# A minibinder against a Phd/YefM family antitoxin

The surface this binder covers belongs to a bacterial Phd/YefM family antitoxin from a type II toxin-antitoxin system. It offers an exposed strand edge for backbone pairing and an adjoining helical face, with aromatic and charged side chains around them.

Target sequence: MRLDFIPLSMTELRTRPGEILDRVAEDHDAFLIERNGRQRACLVPISVFLPDISPARIARELDELEKCGEMTWTTITQEKEVAIRVKHSHGEKAYSIIITLPHNYPNSCPRVYVDDIDQNAPHRFTDGALCIFGVMSSWNPGRHTARDALVNARHWLDRYESWQHTGFWPQMRTSDGR

Starting binder, 75 residues: RISLFVDDDDDGVVVALFVDPDDDDDEGRVVVTVFVMYGGELFLLAFFVDADDSPDEIFREAASRVRRLLRRARQ

Predicted starting complex, target first:
Amino acid sequence: MRLDFIPLSMTELRTRPGEILDRVAEDHDAFLIERNGRQRACLVPISVFLPDISPARIARELDELEKCGEMTWTTITQEKEVAIRVKHSHGEKAYSIIITLPHNYPNSCPRVYVDDIDQNAPHRFTDGALCIFGVMSSWNPGRHTARDALVNARHWLDRYESWQHTGFWPQMRTSDGR
Amino acid sequence: RISLFVDDDDDGVVVALFVDPDDDDDEGRVVVTVFVMYGGELFLLAFFVDADDSPDEIFREAASRVRRLLRRARQ
Repeated sequence: MRLDFIPLSMTELRTRPGEILDRVAEDHDAFLIERNGRQRACLVPISVFLPDISPARIARELDELEKCGEMTWTTITQEKEVAIRVKHSHGEKAYSIIITLPHNYPNSCPRVYVDDIDQNAPHRFTDGALCIFGVMSSWNPGRHTARDALVNARHWLDRYESWQHTGFWPQMRTSDGR
Repeated sequence: RISLFVDDDDDGVVVALFVDPDDDDDEGRVVVTVFVMYGGELFLLAFFVDADDSPDEIFREAASRVRRLLRRARQ
């Protein structure tokens, strides 16, 4: 999320505090408070820092990935979605993977994107997200995590690399109904 | 509690830090959430600390994690 700060002097704040607070709360304005020409503090909407997914859930998701040895960092998108970025070593290649958590996560599955893959690769949605959950590999909101999404992305990458070499997309080996 | 500050360091600005009890954990842990503005993007850190940790200990841990996060993001 990007914040565009509006300069605000101490004189302005002292003169119209209620009006300024209403602009922050109602118009989502962000102010940078200046005193003697120096930037000292800011006023921002509370909603900037209140994602729909609980902080405790996000902490557990990130801790789980770190325990697996994945190098991650996390951003907030313009749509206020949590995006977990992963630098993933997969055989001889390194992939940049983005796991985007929907606002109602875990009720809806993550969307996973991979940078620098063949634009013609099959088994992706129109927006480029990998087809890793579906009829044969369903998302379980009560059990699955971003780590599980990453596991499925690794399986997708195995098939993608085979497709690059052979021109054929291997069938998923999940046949036992696990 | 919401804590807001602007810090002018080399490569990033911490714009908010929250310290909240973990509603699902009665074992005396709290969740720290840190928002960092860097390169026009809003970064998020979320991690657990002991509820008995002092504010100074929490700030030092958060600063360490912010530095690590920004190093990863530069790559």

Nothing here is measured in a lab: the structures are predicted, and every outcome is judged by computation. Each round makes one or more replacements in the running best and is compared with it.

## The binder's fourth strand

Round 1 makes T33S, removing a methyl group from a threonine that only grazes target P55. Carrying T33S, the binder is predicted to attach about as firmly as before, so the starting design remains the running best. Serine grazes P55 too, which suggests the methyl adds little. Binder L44 loses contact with target T74 and V82, and binder L69 with target W73, at no evident cost.

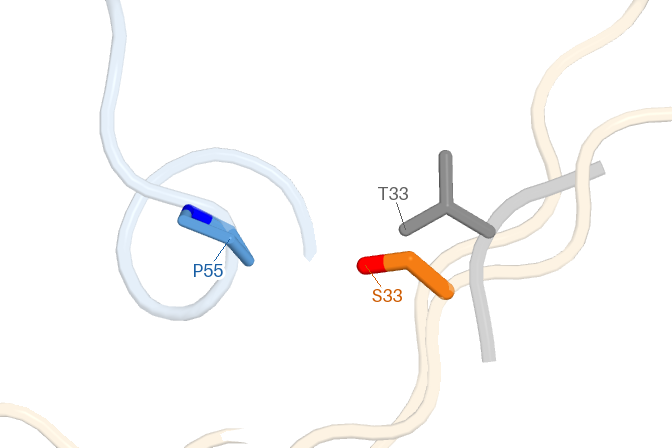
T33S beside target P55, with the old side chain in gray, the new one in orange and target residues in blue. The close-ups each come from a single predicted structure, whose polar contacts are dashed; a bond that most other predictions lack is treated as absent in the text.

Round 2 makes F35A, removing a ring that rests against target F49. With F35A, the modeled association seems to hold, and the running best is unchanged. Alanine makes no lasting target contact. Binder V15, A16 and F18 also cover F49, which may make the ring dispensable.

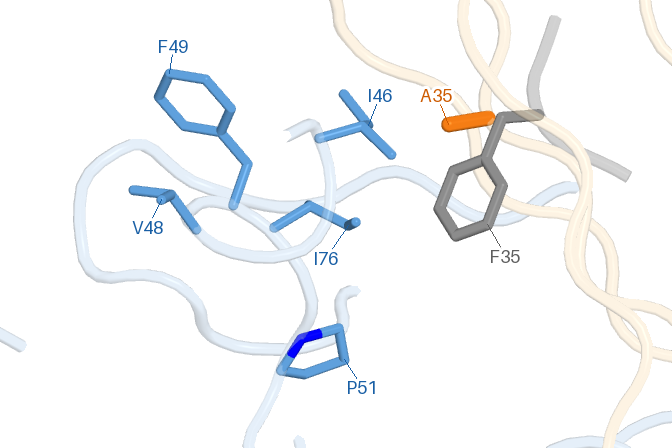
F35A with target I46, V48, F49, P51 and I76.

## The pairing strand and the target helix

Round 3 combines E41Y and L42Y on the binder's fifth strand. E41 forms a salt bridge with target R85, while L42 lies against target I76 and shares a backbone hydrogen bond with it. Given both replacements, the model expects diminished binding, and they are dropped. Y41 finds no stable partner, and Y42 keeps the backbone bond without the packing. A bulky ring may fit I76 less well than leucine does, though the two effects cannot be separated.

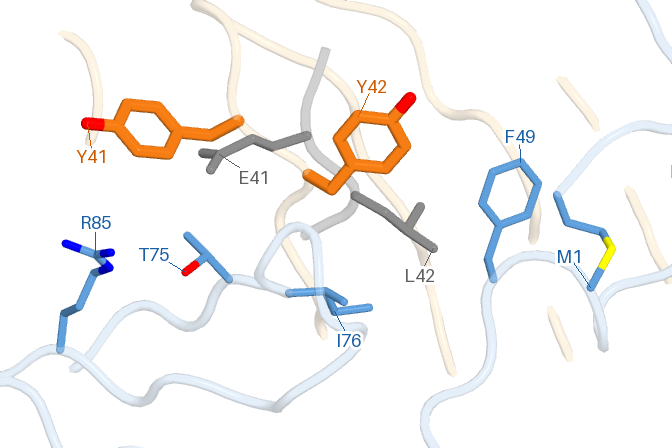
E41Y and L42Y with target T75, I76 and R85.

Round 4 makes A46P, where the binder's alanine sits against I58 and A59 of the target helix. In predicted binding, A46P puts the binder on par with the running best, and it is not adopted. Proline keeps both contacts and adds target P55 and L62, while binder L44 loses I58. The compact ring appears to fit, exchanging contacts without a net benefit.

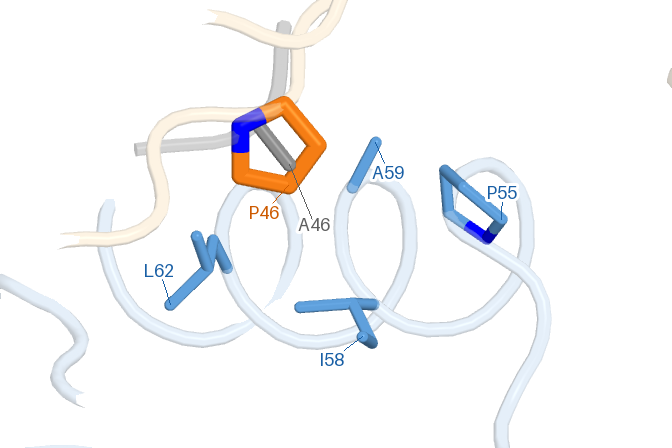
A46P with target P55, I58, A59 and L62.

Round 5 pairs L4I with F47L. Binder L4, on the first strand, has no consistent target contact, and F47 only brushes target A59. When the pair is modeled, the complex is destabilized, so neither is kept. The new residues engage the target no more than the old ones, but the binder shifts, parting its V15 from target F49 and its L44 from target V82. One or both replacements may disturb the binder's internal packing.

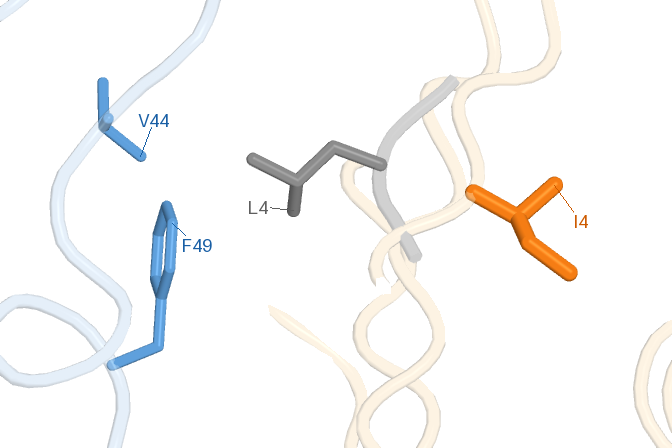
L4I with target V44 and F49.

Round 6 tries A46L alone, enlarging the side chain that meets target I58 and A59. The short version for A46L: binding is predicted to be worse, and alanine stays. Leucine reaches the same helix residues as proline, but binder L44 loses target I58 and V82, and binder V15 loses target F49. Although other contacts form, the longer side chain probably crowds the helix and unsettles the neighboring fit.

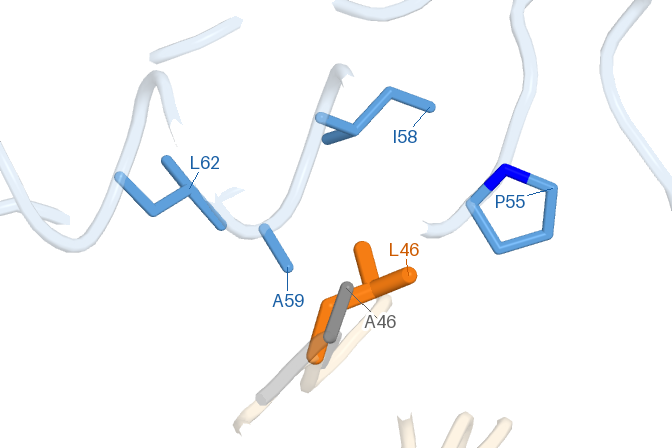
A46L with target P55, I58, A59 and L62.

Round 7 makes F47D, exchanging the ring that skims target A59 for a short, charged side chain. Carrying F47D, the binder is expected to attach far less firmly, and the replacement is discarded. The binder can no longer be placed reliably on the target, so no new contacts can be read. Since F47 hardly meets the target, its likely job is to support the binder's fold, which aspartate would do poorly.

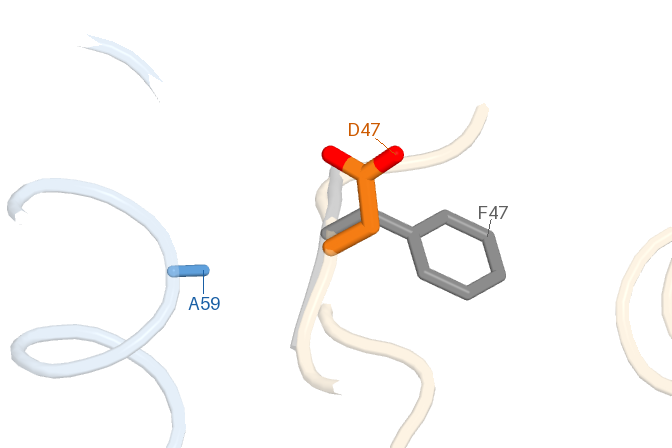
F47D with target A59.

Round 8 makes E41K and L42P, revisiting the salt bridge to target R85 and the pairing with target I76. With these two, the computed association seems to hold, and the running best stands. K41 has no settled contact, while P42 keeps both the packing and the backbone bond with I76, presumably through its carbonyl, since proline lacks an amide hydrogen. Set beside round 3, this suggests that fit against I76 matters more than the salt bridge.

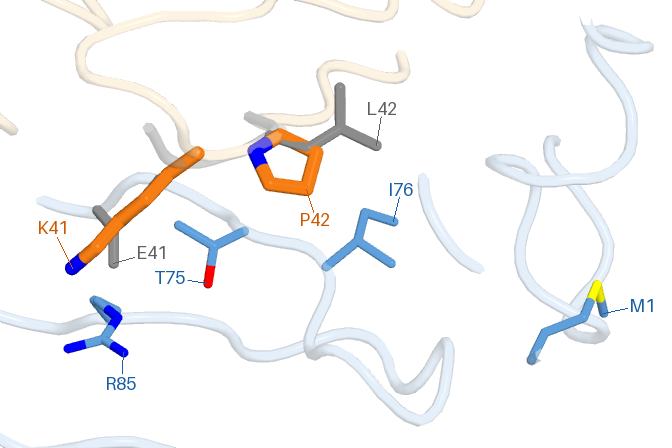
E41K and L42P with target T75, I76 and R85.

Round 9 combines L4V, at a binder position without regular target contact, and A46I, facing target I58 and A59. Given this pair, the model expects weaker binding, and both are set aside. The isoleucine adds target P55, but the binder moves and its L44 loses target I58 and V82. Crowding like that inferred for leucine is plausible, though L4V may contribute.

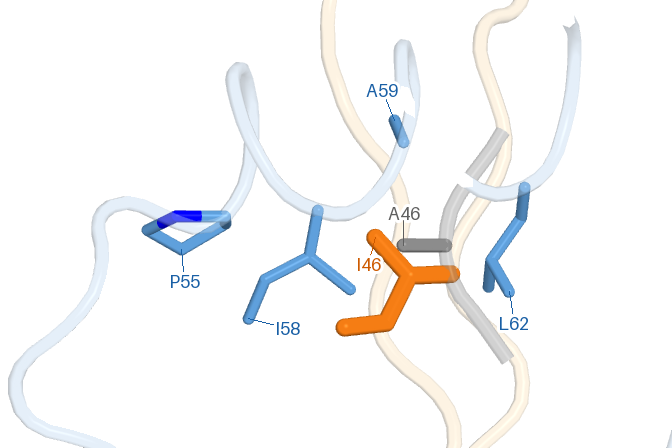
A46I with target P55, I58, A59 and L62.

Round 10 makes A46Y and F47I, replacing the alanine against target I58 and A59 and the ring that brushes A59. In predicted binding, the pair leaves the binder far inferior to the running best, and it is rejected. Tyrosine spreads across target P55, I58, A59 and L62, while binder I47 has no lasting contact. The binder shifts, again pulling its L44 off target I58 and V82. Bulk at 46 and weakened internal support at 47 could both be responsible.

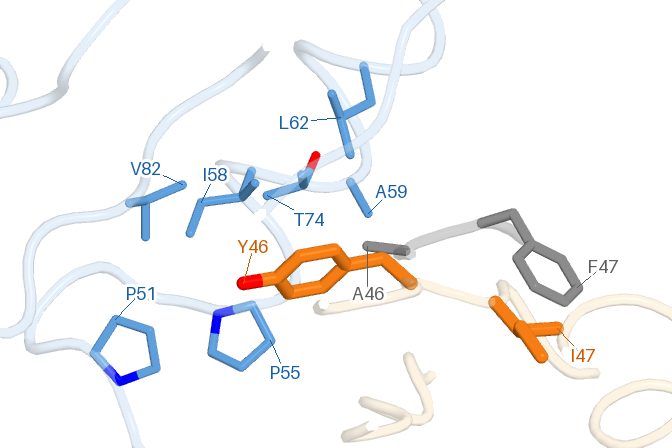
A46Y and F47I with target residues including P55, I58, A59 and L62.

## The F49 patch and the neighboring helix

Round 11 makes F18Y on the binder's third strand, adding a hydroxyl to a ring that leans on target F49. When F18Y is modeled, the stability of the complex is essentially unaffected, and phenylalanine stays. Tyrosine leaves F49 for target I46 and L50 and hydrogen bonds to the I46 backbone. The new contacts seem only to offset the lost one.

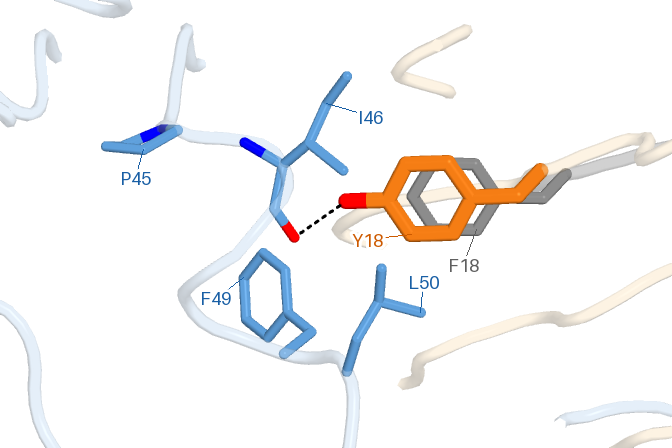
F18Y with target P45, I46, F49 and L50.

Round 12 pairs L4G with A46V. Binder L4 has no regular target partner, and A46 meets target I58 and A59. The short version for this pair: worse predicted binding, so neither carries forward. Valine adds target P55 and binder F35 gains target I76, but binder L44 loses target V82. A branched side chain may sit awkwardly against the helix, or glycine may loosen the first strand.

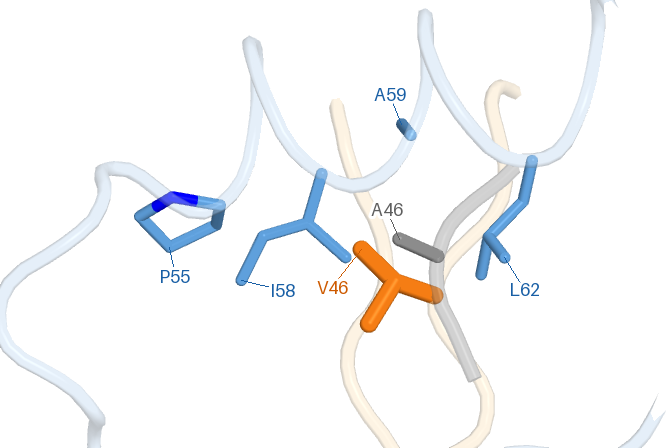
A46V with target P55, I58, A59 and L62.

Round 13 makes V6Y, at a binder loop position with no persistent target contact, and A46S, opposite target I58 and A59. Carrying both, the binder is predicted to attach less firmly, and they are dropped. Y6 finds no partner, while serine keeps alanine's contacts and hydrogen bonds to the backbone of target P55. The contacts do not explain the decline, although burying a hydroxyl on a nonpolar surface can be costly.

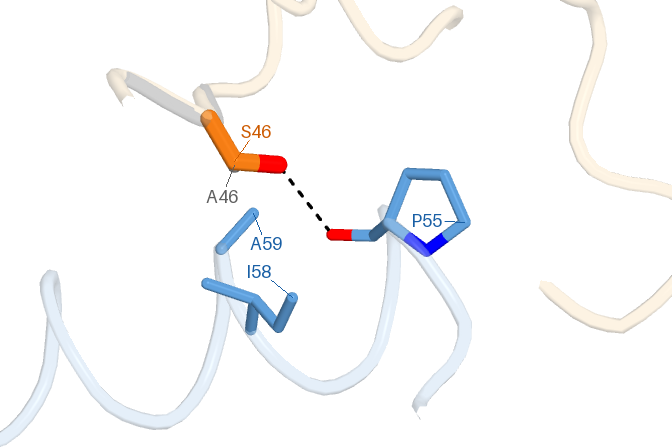
A46S with target P55, I58 and A59.

Round 14 makes I2L on the binder's first strand, where isoleucine rests on target I46. With I2L, the modeled association seems to improve, and this design becomes the running best. Leucine gives up I46 and only grazes target F49, while binder E41 gains packing against target T75. Moving the side chain's branch point may let the sheet settle better, but the contacts offer no clear explanation.

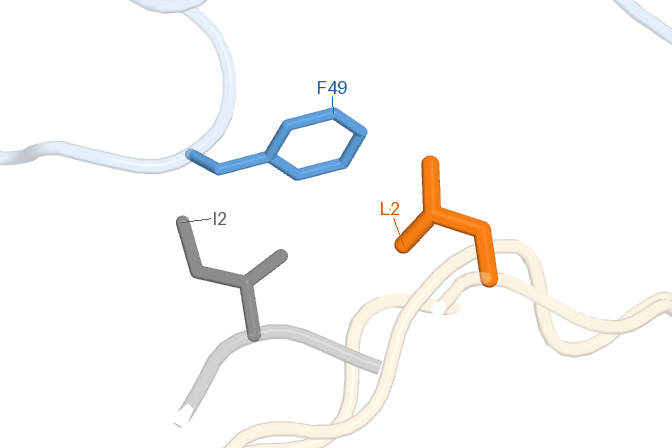
I2L with target F49, the earlier binder superimposed on the new pose.

## The binder helix and target W73

Round 15 adds D11G and L69M to the design carrying I2L. Binder D11 sits in a loop with no stable target contact, and L69, on the helix, lies against target W73. Given the pair, the model expects improved binding, and both are kept. G11 still has no partner, and M69 stays on W73. Nearby, binder R68 gains a salt bridge with target E66, and binder R72 a hydrogen bond from its backbone to target K87. Flexible methionine may let the helix seat more closely, or glycine may ease the loop, so neither earns the credit alone.

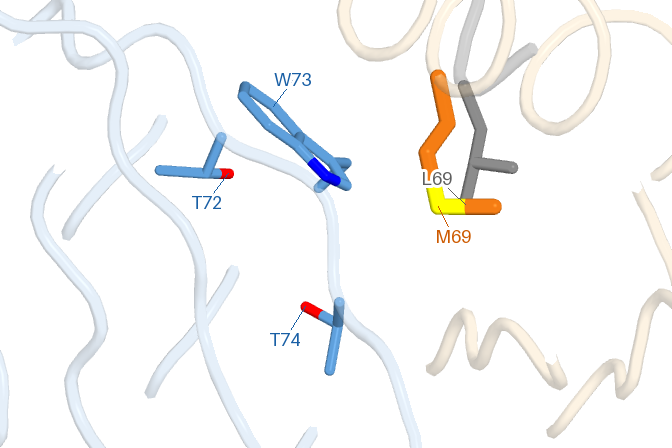
L69M with target T72, W73 and T74.

## The whole interface

The best design overall carries I2L, D11G and L69M. It is predicted to bind better than the starting design, and its interface is modeled with confidence.

Final binder: RLSLFVDDDDGGVVVALFVDPDDDDDEGRVVVTVFVMYGGELFLLAFFVDADDSPDEIFREAASRVRRMLRRARQ

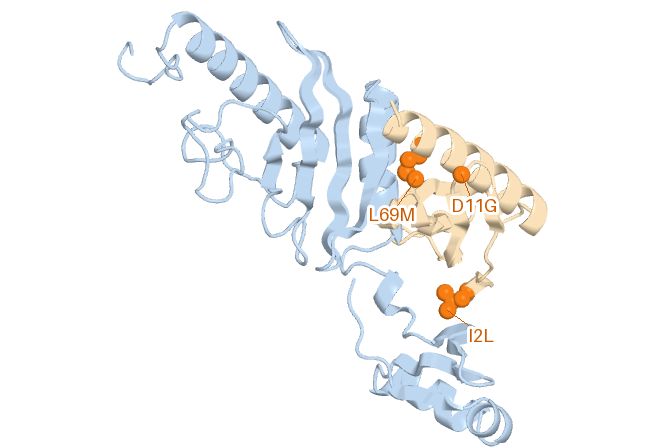
The final complex, with the target in pale blue, the binder in pale orange and side chains that differ from the start as orange spheres.

The predictions favor a binder strand paired with the target's strand edge. Binder L42 and L44 make backbone bonds to target I76 and T74, respectively, and supply aliphatic packing, with L44 also reaching target I58 and V82. Target W73 is covered by nonpolar side chains, here binder F43, M69 and A73. Against the target helix, binder position 46 does best with alanine or compact proline, accompanied by hydrophobic V31 and F48.

Binder V15, A16, F18 and F35 form a nonpolar cover for target F49, a forgiving patch that tolerates F35A or F18Y. Beside it, leucine is favored over isoleucine at binder position 2. At the rim, the final model pairs binder D22 and D24 with target R60, and binder R68 and R72 with target E66, although no round tests these residues directly.

The predictions argue against bulk at binder position 46 and most clearly against aspartate at 47, where phenylalanine is best retained despite its faint target contact. Tyrosines at 41 and 42, serine or valine at 46, and changes to binder L4 or V6 also warrant caution, though that evidence comes only from paired replacements.